Refining a minibinder against a SnoaL-like protein

The target is a SnoaL-like domain-containing protein from Sphingomonadaceae.

Target sequence: MSQKASFPMNEIDKLLIERECHKLMVDYNIYNDSLDIDAFLSLWTDDCVFSRVVPEPVFQVSGHDGLRAAMNQIIVGSDRLRRHLLVNPKITVRDTDSAEGFCIGLAIYGPAGDRSLPVAMGGVELVGEYRDHYRRTDKGWKIARRELTRVIDLDAP

Starting binder sequence: MLKVKKADATKIEPGSEGDKHELIIDFKIIRIDDDGEEVEDLLEALIEWDDDGNTRYTATLENGEEVKEGTEEVVKELLRSIDF

This is the structural model for those sequences.
């Protein structure tokens, strides 16, 4: 029996892909919130793109070097402590090597101070929708593209 | 002192030379002028740091004028508008 998947893909393989891509969504928030930049970067393909597509104009960060610089200066240096909640995850498997994701992200924050816990409640910073493309690589499933739509901005002036 | 009502990042460019590092982030902003009016502008934030953590902030408006008072505070406020 061929090792290559024929069309359609068997259901066990589809479930395994869904599990791997769901872990990417979970770990994205965990590493983003824990400020583990190396672990965060390990989730992405080499040619990755993060985009905030709403509001316009589109803001885009490309590649590991771009993401590392952005995370270090924007997130690690931030005076805010954040927690991102993964809500309503949905994975759509396209083939043996590609999948798409959708989820809602809810970002809650407080002032970081010296980062001693607990911190005071600041508020809900963002309700966003994420639309992802995942790709199988020789190092496992990775995020190739993530697009953020800012649906509700609770930190508006 | 520059008052910013709204900011949206539009571009980010990292750079390094030896132990000196920089990040350039462009923003589309709405600022409040001295008459209290909303004015659309562009702002370029430059963040420079070395391996010892010495950090410098520069913010330049579209007309080339640098923000002179409270620059670090302004840049950090603008960075809050960026989420991943």
């Amino acid at each position: 029996m061929s090792q290559k998947a024929s069309f359609p893909m068997n259901e066990i393989d589809k479930l395994l892909i869904e599990r791997e891509c769901h872990k990417l969504m979970v770990d994205y928030n965990i590493y983003n919130d824990s400020l583990d930049i190396d672990a965060f970067l390990s989730l992405w393909t080499d040619d990755c793109v993060f985009s905030r597509v709403v509001p316009e104009p589109v803001f885009q960060v490309s590649g590991h070097d771009g993401l590392r610089a952005a995370m270090n200066q924007i997130i690690v240096g931030s005076d805010r402590l954040r927690r991102h909640l993964l809500v309503n995850p949905k994975i759509t498997v396209r083939d043996t090597d590609s999948a798409e994701g959708f989820c809602i992200g809810l970002a809650i924050y407080g002032p970081a101070g010296d980062r001693s816990l607990p911190v005071a409640m600041g508020g809900v910073e963002l309700v966003g929708e994420y639309r992802d493309h995942y790709r199988r690589t020789d190092k496992g499933w990775k995020i190739a593209r993530r697009e953020l739509t800012r649906v509700i901005d609770l930190d508006a002036p | 002192m520059l008052k910013v009502k709204k900011a949206d990042a539009t571009k980010i460019e990292p750079g390094s030379e030896g132990d000196k590092h920089e990040l350039i982030i462009d923003f589309k902003i709405i600022r409040i002028d001295d008459d209290g009016e909303e004015v659309e502008d562009l702002l370029e934030a430059l963040i420079e740091w070395d391996d010892d953590g010495n950090t410098r902030y520069t913010a330049t408006l579209e007309n080339g004028e640098e923000v002179k008072e409270g620059t670090e505070e302004v840049v950090k406020e603008l960075l809050r508008s960026i989420d991943f």

Every structure and binding outcome described here is computed, not measured.

We begin with the starting binder as the reference, the design to beat, and change Ile12 to Lys. This isoleucine, on the binder's first strand, rests against the target's Phe59, Val61 and Ala70. The variant ranks far lower, and no reliable pose emerges. A charged side chain probably has nothing to pair with on this nonpolar patch.

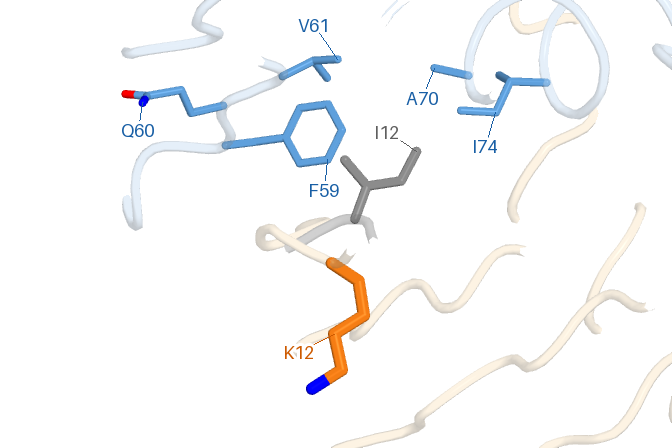
Ile12 to Lys near the target's Phe59, Val61 and Ala70, with the old side chain gray, the new one orange and target residues blue. These views use one predicted model apiece and draw its polar contacts as dashes; the discussion ignores those that don't recur across predictions.

Next door, we change Lys11 to Leu. The lysine only grazes the target's Phe59. This variant also ranks far lower, and cannot be placed on the target with confidence. So faint a contact does not explain the size of the drop.

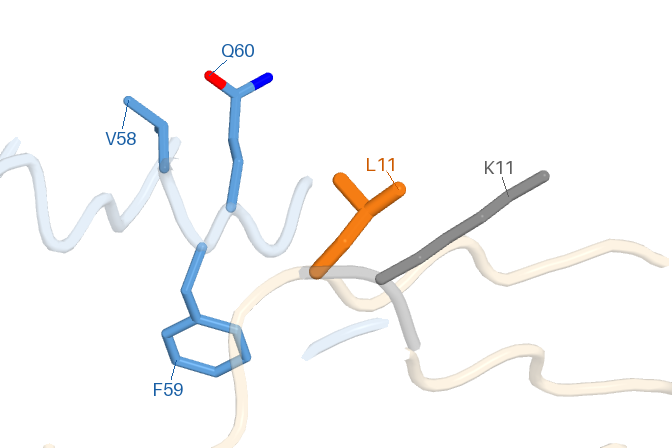
Lys11 to Leu beside the target's Val58, Phe59 and Gln60.

On the binder's third strand, Trp49 lies against Gln73, in a helix of the target. Changing Trp49 to Glu gives a far lower rank and leaves the binding mode uncertain. Glutamate lacks the broad ring, which may both cover the target and support the binder's own fold.

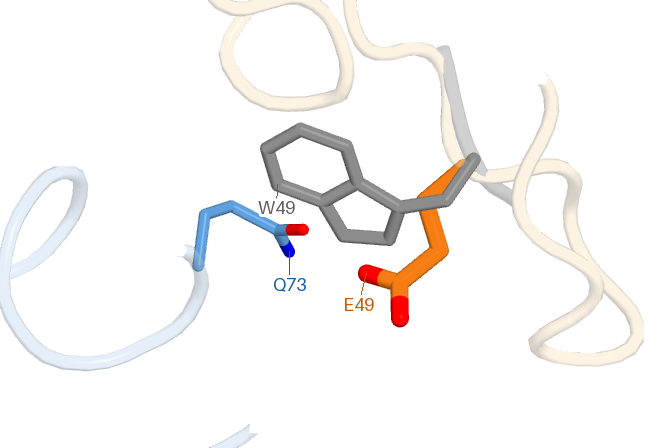
Trp49 to Glu beside the target's Gln73.

Back on the first strand, we try Thr10 to Pro, where threonine touches Pro57 in a target loop. The result ranks far below the reference, without a dependable pose. Proline restricts the backbone and lacks an amide hydrogen, so it may distort the strand.

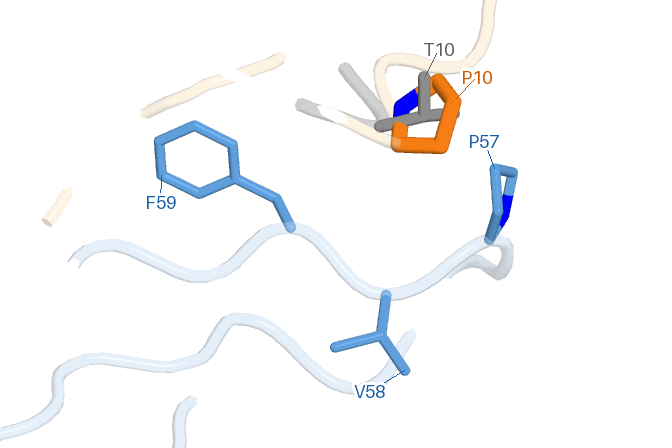
Thr10 to Pro alongside the target's Pro57, Val58 and Phe59.

The substitution Leu23 to Met is on the second strand, where leucine meets the target's Ala69 and Gln73. This one ranks lower. Methionine keeps Gln73 but exchanges Ala69 for Asn72, while the binder's Ile25 and Ile47 lose their contacts with the target helix. Despite some gains elsewhere, the longer, more flexible chain seems to unsettle the neighboring packing.

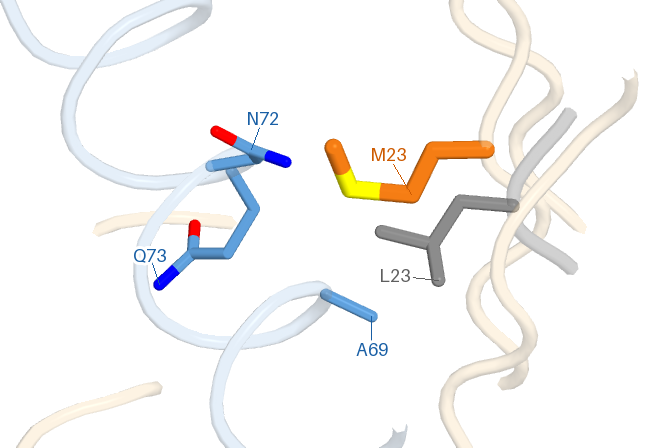
Leu23 to Met near the target's Ala69, Asn72 and Gln73.

Now consider Ala9 to Phe, on the first strand. Alanine touches the target's Phe59, and its backbone hydrogen-bonds to the target's Arg52. The variant falls far lower in rank, with no convincing pose. There may simply be no room for a ring where the backbone comes this close.

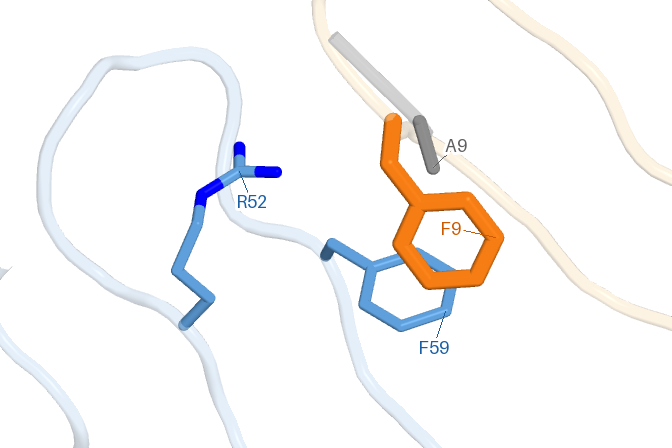
Ala9 to Phe beside the target's Arg52 and Phe59.

In the binder's C-terminal loop, we change Asp83 to Ser. The aspartate hydrogen-bonds to the target's His84 and touches Leu126, but it also sits near the negatively charged Glu125. This variant ranks higher and becomes the reference. Serine gives up those contacts and forms a hydrogen bond with the target's Arg150. The likely benefit is that it stays polar while removing the repulsion between two acids.

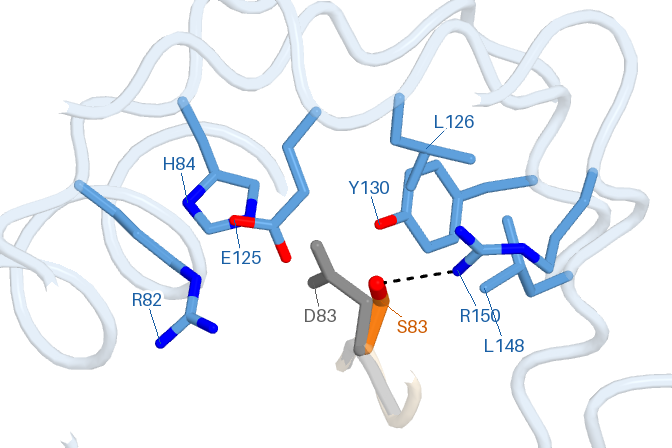
Asp83 to Ser among the target's His84, Glu125, Leu126 and Arg150.

With Ser83 in place, we change the binder's last residue, Phe84, to Leu. Its ring nestles among the target's Phe50, Val61, Ala70, Met71, Ile74 and Ile75, and its backbone hydrogen-bonds to Tyr28. The substitution ranks lower. Leucine adds a contact with the target's Phe40 and a backbone hydrogen bond to Tyr130, but no longer reaches Val61 or Ile75. It probably fills this hydrophobic pocket less completely.

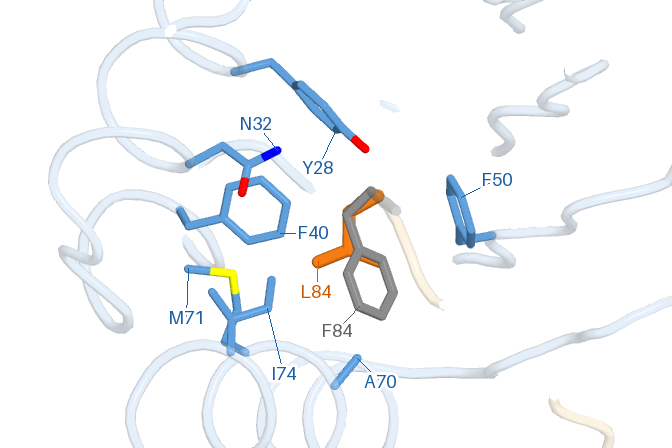
Phe84 to Leu among the target's Phe40, Phe50, Ala70, Met71 and Ile74.

On the second strand, Ile25 leans on the target's Ile74. With Ile25 to His, the design ranks far lower and has no trustworthy pose. A flat, polar ring is presumably a poor partner for that branched hydrocarbon side chain.

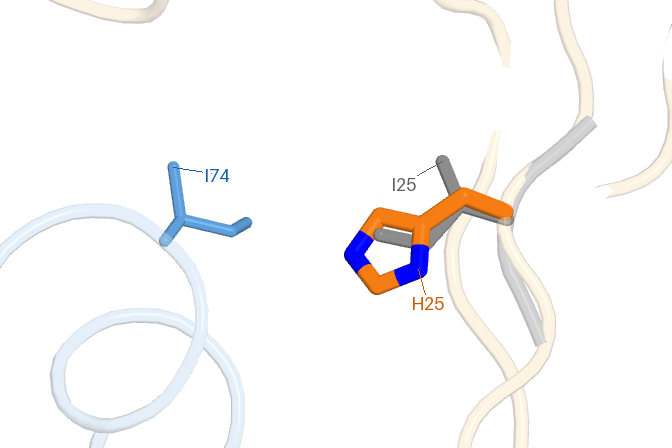
Ile25 to His next to the target's Ile74.

We return to the first strand for Ala9 to Leu, again replacing the residue that touches the target's Phe59 and bonds through its backbone to Arg52. Its rank is far lower. The binder shifts on the target: leucine meets Phe59, Val61 and Ala70 and pairs its backbone with Gln60, while the Arg52 bond disappears. The binder's Ile12 loses its contact with Phe59. It looks as though the extra bulk fits only by displacing the strand.

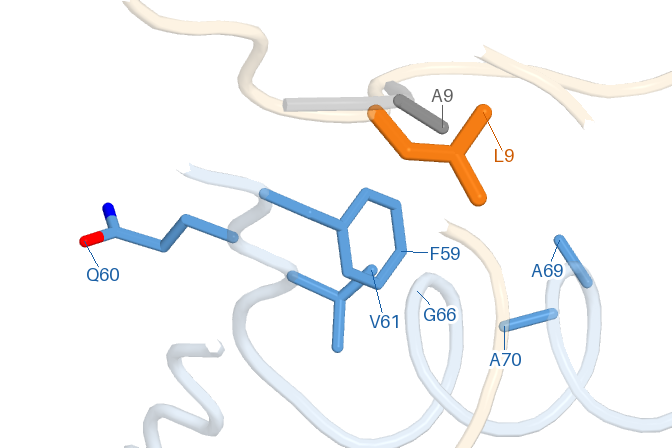
Ala9 to Leu near the target's Phe59, Gln60, Val61 and Ala70.

One position earlier, we change Asp8 to Gln. The aspartate sits against Pro55 in a target loop. Here the variant ranks higher, so Gln8 joins Ser83 in the reference. Glutamine keeps the Pro55 contact and adds a hydrogen bond to the backbone of the target's Glu56, while the binder's Phe84 gains a backbone bond to the target's Tyr130. A longer, neutral side chain that can donate hydrogen bonds seems better suited to this loop.

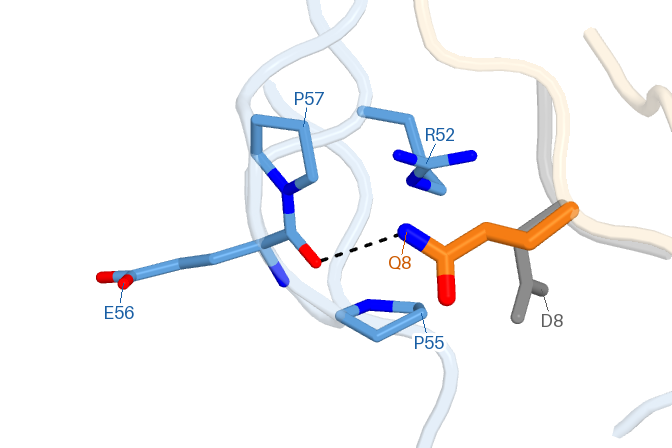
Asp8 to Gln beside the target's Pro55, Glu56 and Pro57.

Against this reference we repeat Ala9 to Phe, with the alanine backbone still bonded to the target's Arg52. Once more the variant ranks far lower and yields no credible pose. Having glutamine next door apparently makes no more room for the ring.

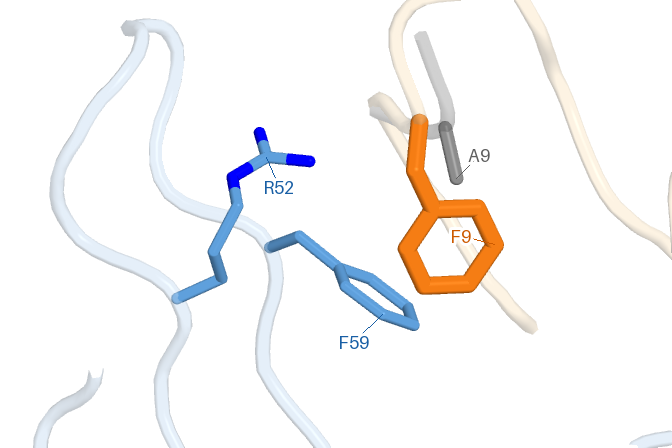
Ala9 to Phe near the target's Arg52 and Phe59, in the binder carrying Gln8.

The substitution Ile25 to Gly removes the second-strand side chain that rests on the target's Ile74. It ranks far below the reference. Glycine makes no lasting contact, the pose moves, and the binder's Gln8 loses its hydrogen bond to the target loop. Taken with the histidine result, this suggests that the position needs nonpolar bulk, though glycine may also loosen the strand.

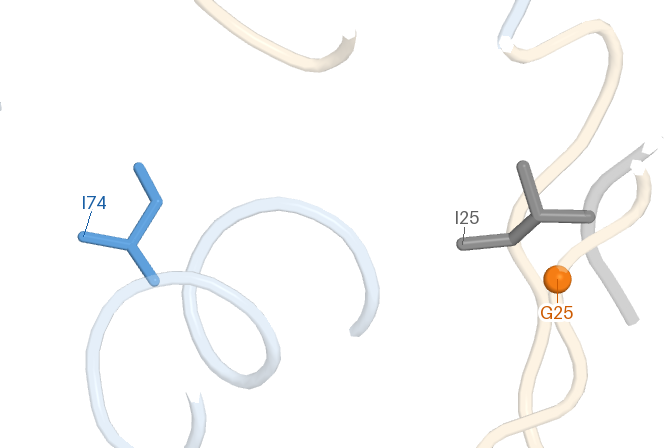
Ile25 to Gly opposite the target's Ile74.

In the binder's helix, we change Arg80 to Asn. This arginine forms a salt bridge with the target's Asp79, but also lies against the target's own Arg80, a like charge. The variant ranks higher, and we carry Asn80 forward. Asparagine still touches the target's Arg80 and hydrogen-bonds to its Ser78 and Asp79. The binder's Ser83 also gains a hydrogen bond to the target's Glu125, although the binder's Glu77 now lies near the like-charged Asp79. Neutral hydrogen bonds without the arginine repulsion appear to outweigh the lost salt bridge.

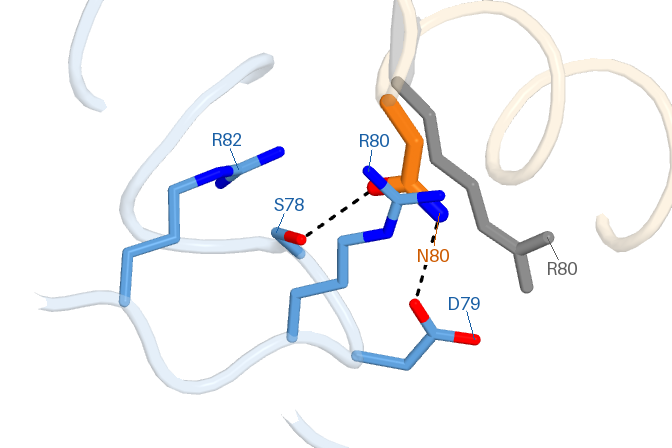
The binder's Arg80 to Asn beside the target's Ser78, Asp79, Arg80 and Arg82.

In the C-terminal loop, Ile82 contacts the target's Ile74. Changing Ile82 to Gln sends the rank far lower. Glutamine still touches Ile74 and even hydrogen-bonds to the target's Arg52, but the binder's Ile25 loses its own contact with Ile74. The new bond probably cannot make up for putting a polar group into a hydrophobic cluster.

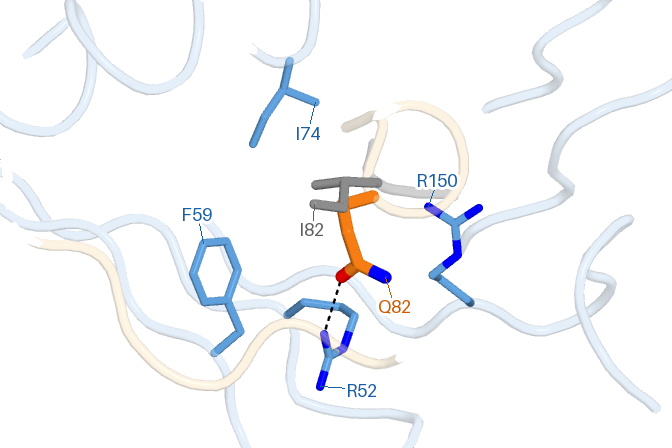
Ile82 to Gln among the target's Arg52, Phe59, Ile74 and Arg150.

At the end of the chain, we try Phe84 to Tyr. In this reference the ring sits among the target's Phe50, Ala70, Met71, Ile74 and Ile75, with backbone hydrogen bonds to Tyr28 and Asn32. The variant ranks lower. Tyrosine hydrogen-bonds to the target's Gln73 and touches Phe59, but loses Met71 and Ile75, and its backbone exchanges Asn32 for Tyr130. The hydroxyl may draw the ring out of its best position. Like leucine, it gives up Ile75.

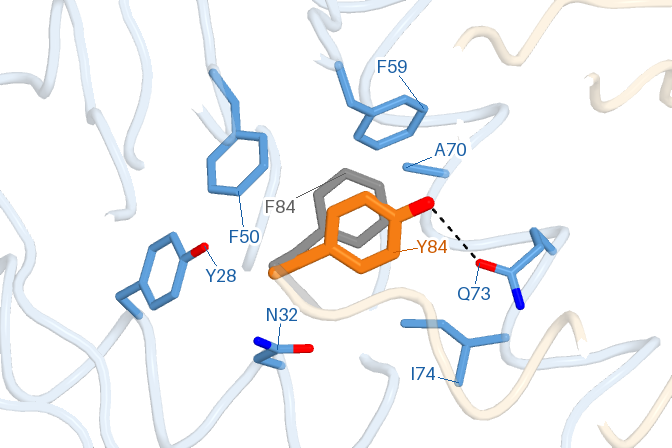
Phe84 to Tyr among the target's Phe50, Phe59, Ala70, Gln73 and Ile74.

The best design overall therefore combines Asp8 to Gln, Arg80 to Asn and Asp83 to Ser. It ranks far higher than the starting binder, and its interface is predicted with confidence.

Final binder sequence: MLKVKKAQATKIEPGSEGDKHELIIDFKIIRIDDDGEEVEDLLEALIEWDDDGNTRYTATLENGEEVKEGTEEVVKELLNSISF

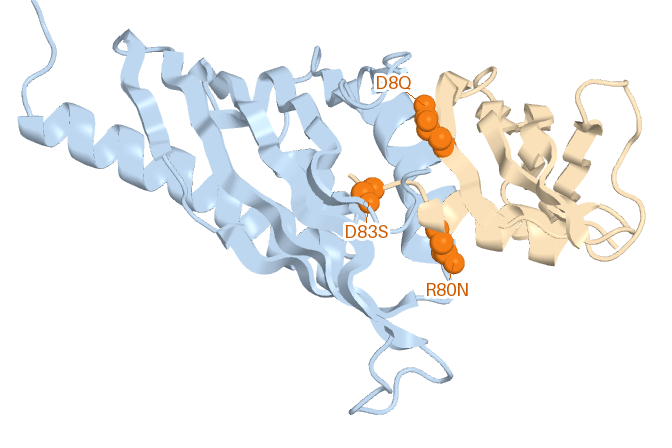
The final complex, with the target pale blue, the binder pale orange and the side chains that differ from the start as orange spheres.

So what does this target want? The predictions favor a well-fitted hydrophobic center. The binder's Phe84 fills the pocket around the target's Phe50, Met71 and Ile75, and does so better than leucine or tyrosine. The binder's Ile12 covers the target's Phe59 and Val61, while Ile25 and Ile82 gather around the target's Ile74. These isoleucine positions appear to need branched, nonpolar side chains. Along the target helix, the binder's Leu23 is preferred to methionine, and Trp49 to glutamate.

On the binder's first strand, the predictions favor keeping Ala9 small, with its backbone bonded to the target's Arg52, and keeping Thr10 and Lys11, although the lysine's role is unexplained. Where the binder meets polar and charged groups, they favor neutral hydrogen-bonding side chains: Gln8 for the backbone of the target's Glu56, Asn80 for its Ser78 and Asp79, and Ser83 for its Glu125 and Arg150. For stronger predicted binding, avoid bulk at binder position 9, proline at position 10, polar groups or gaps in the hydrophobic center, and like charges facing the target's Arg80 or Glu125.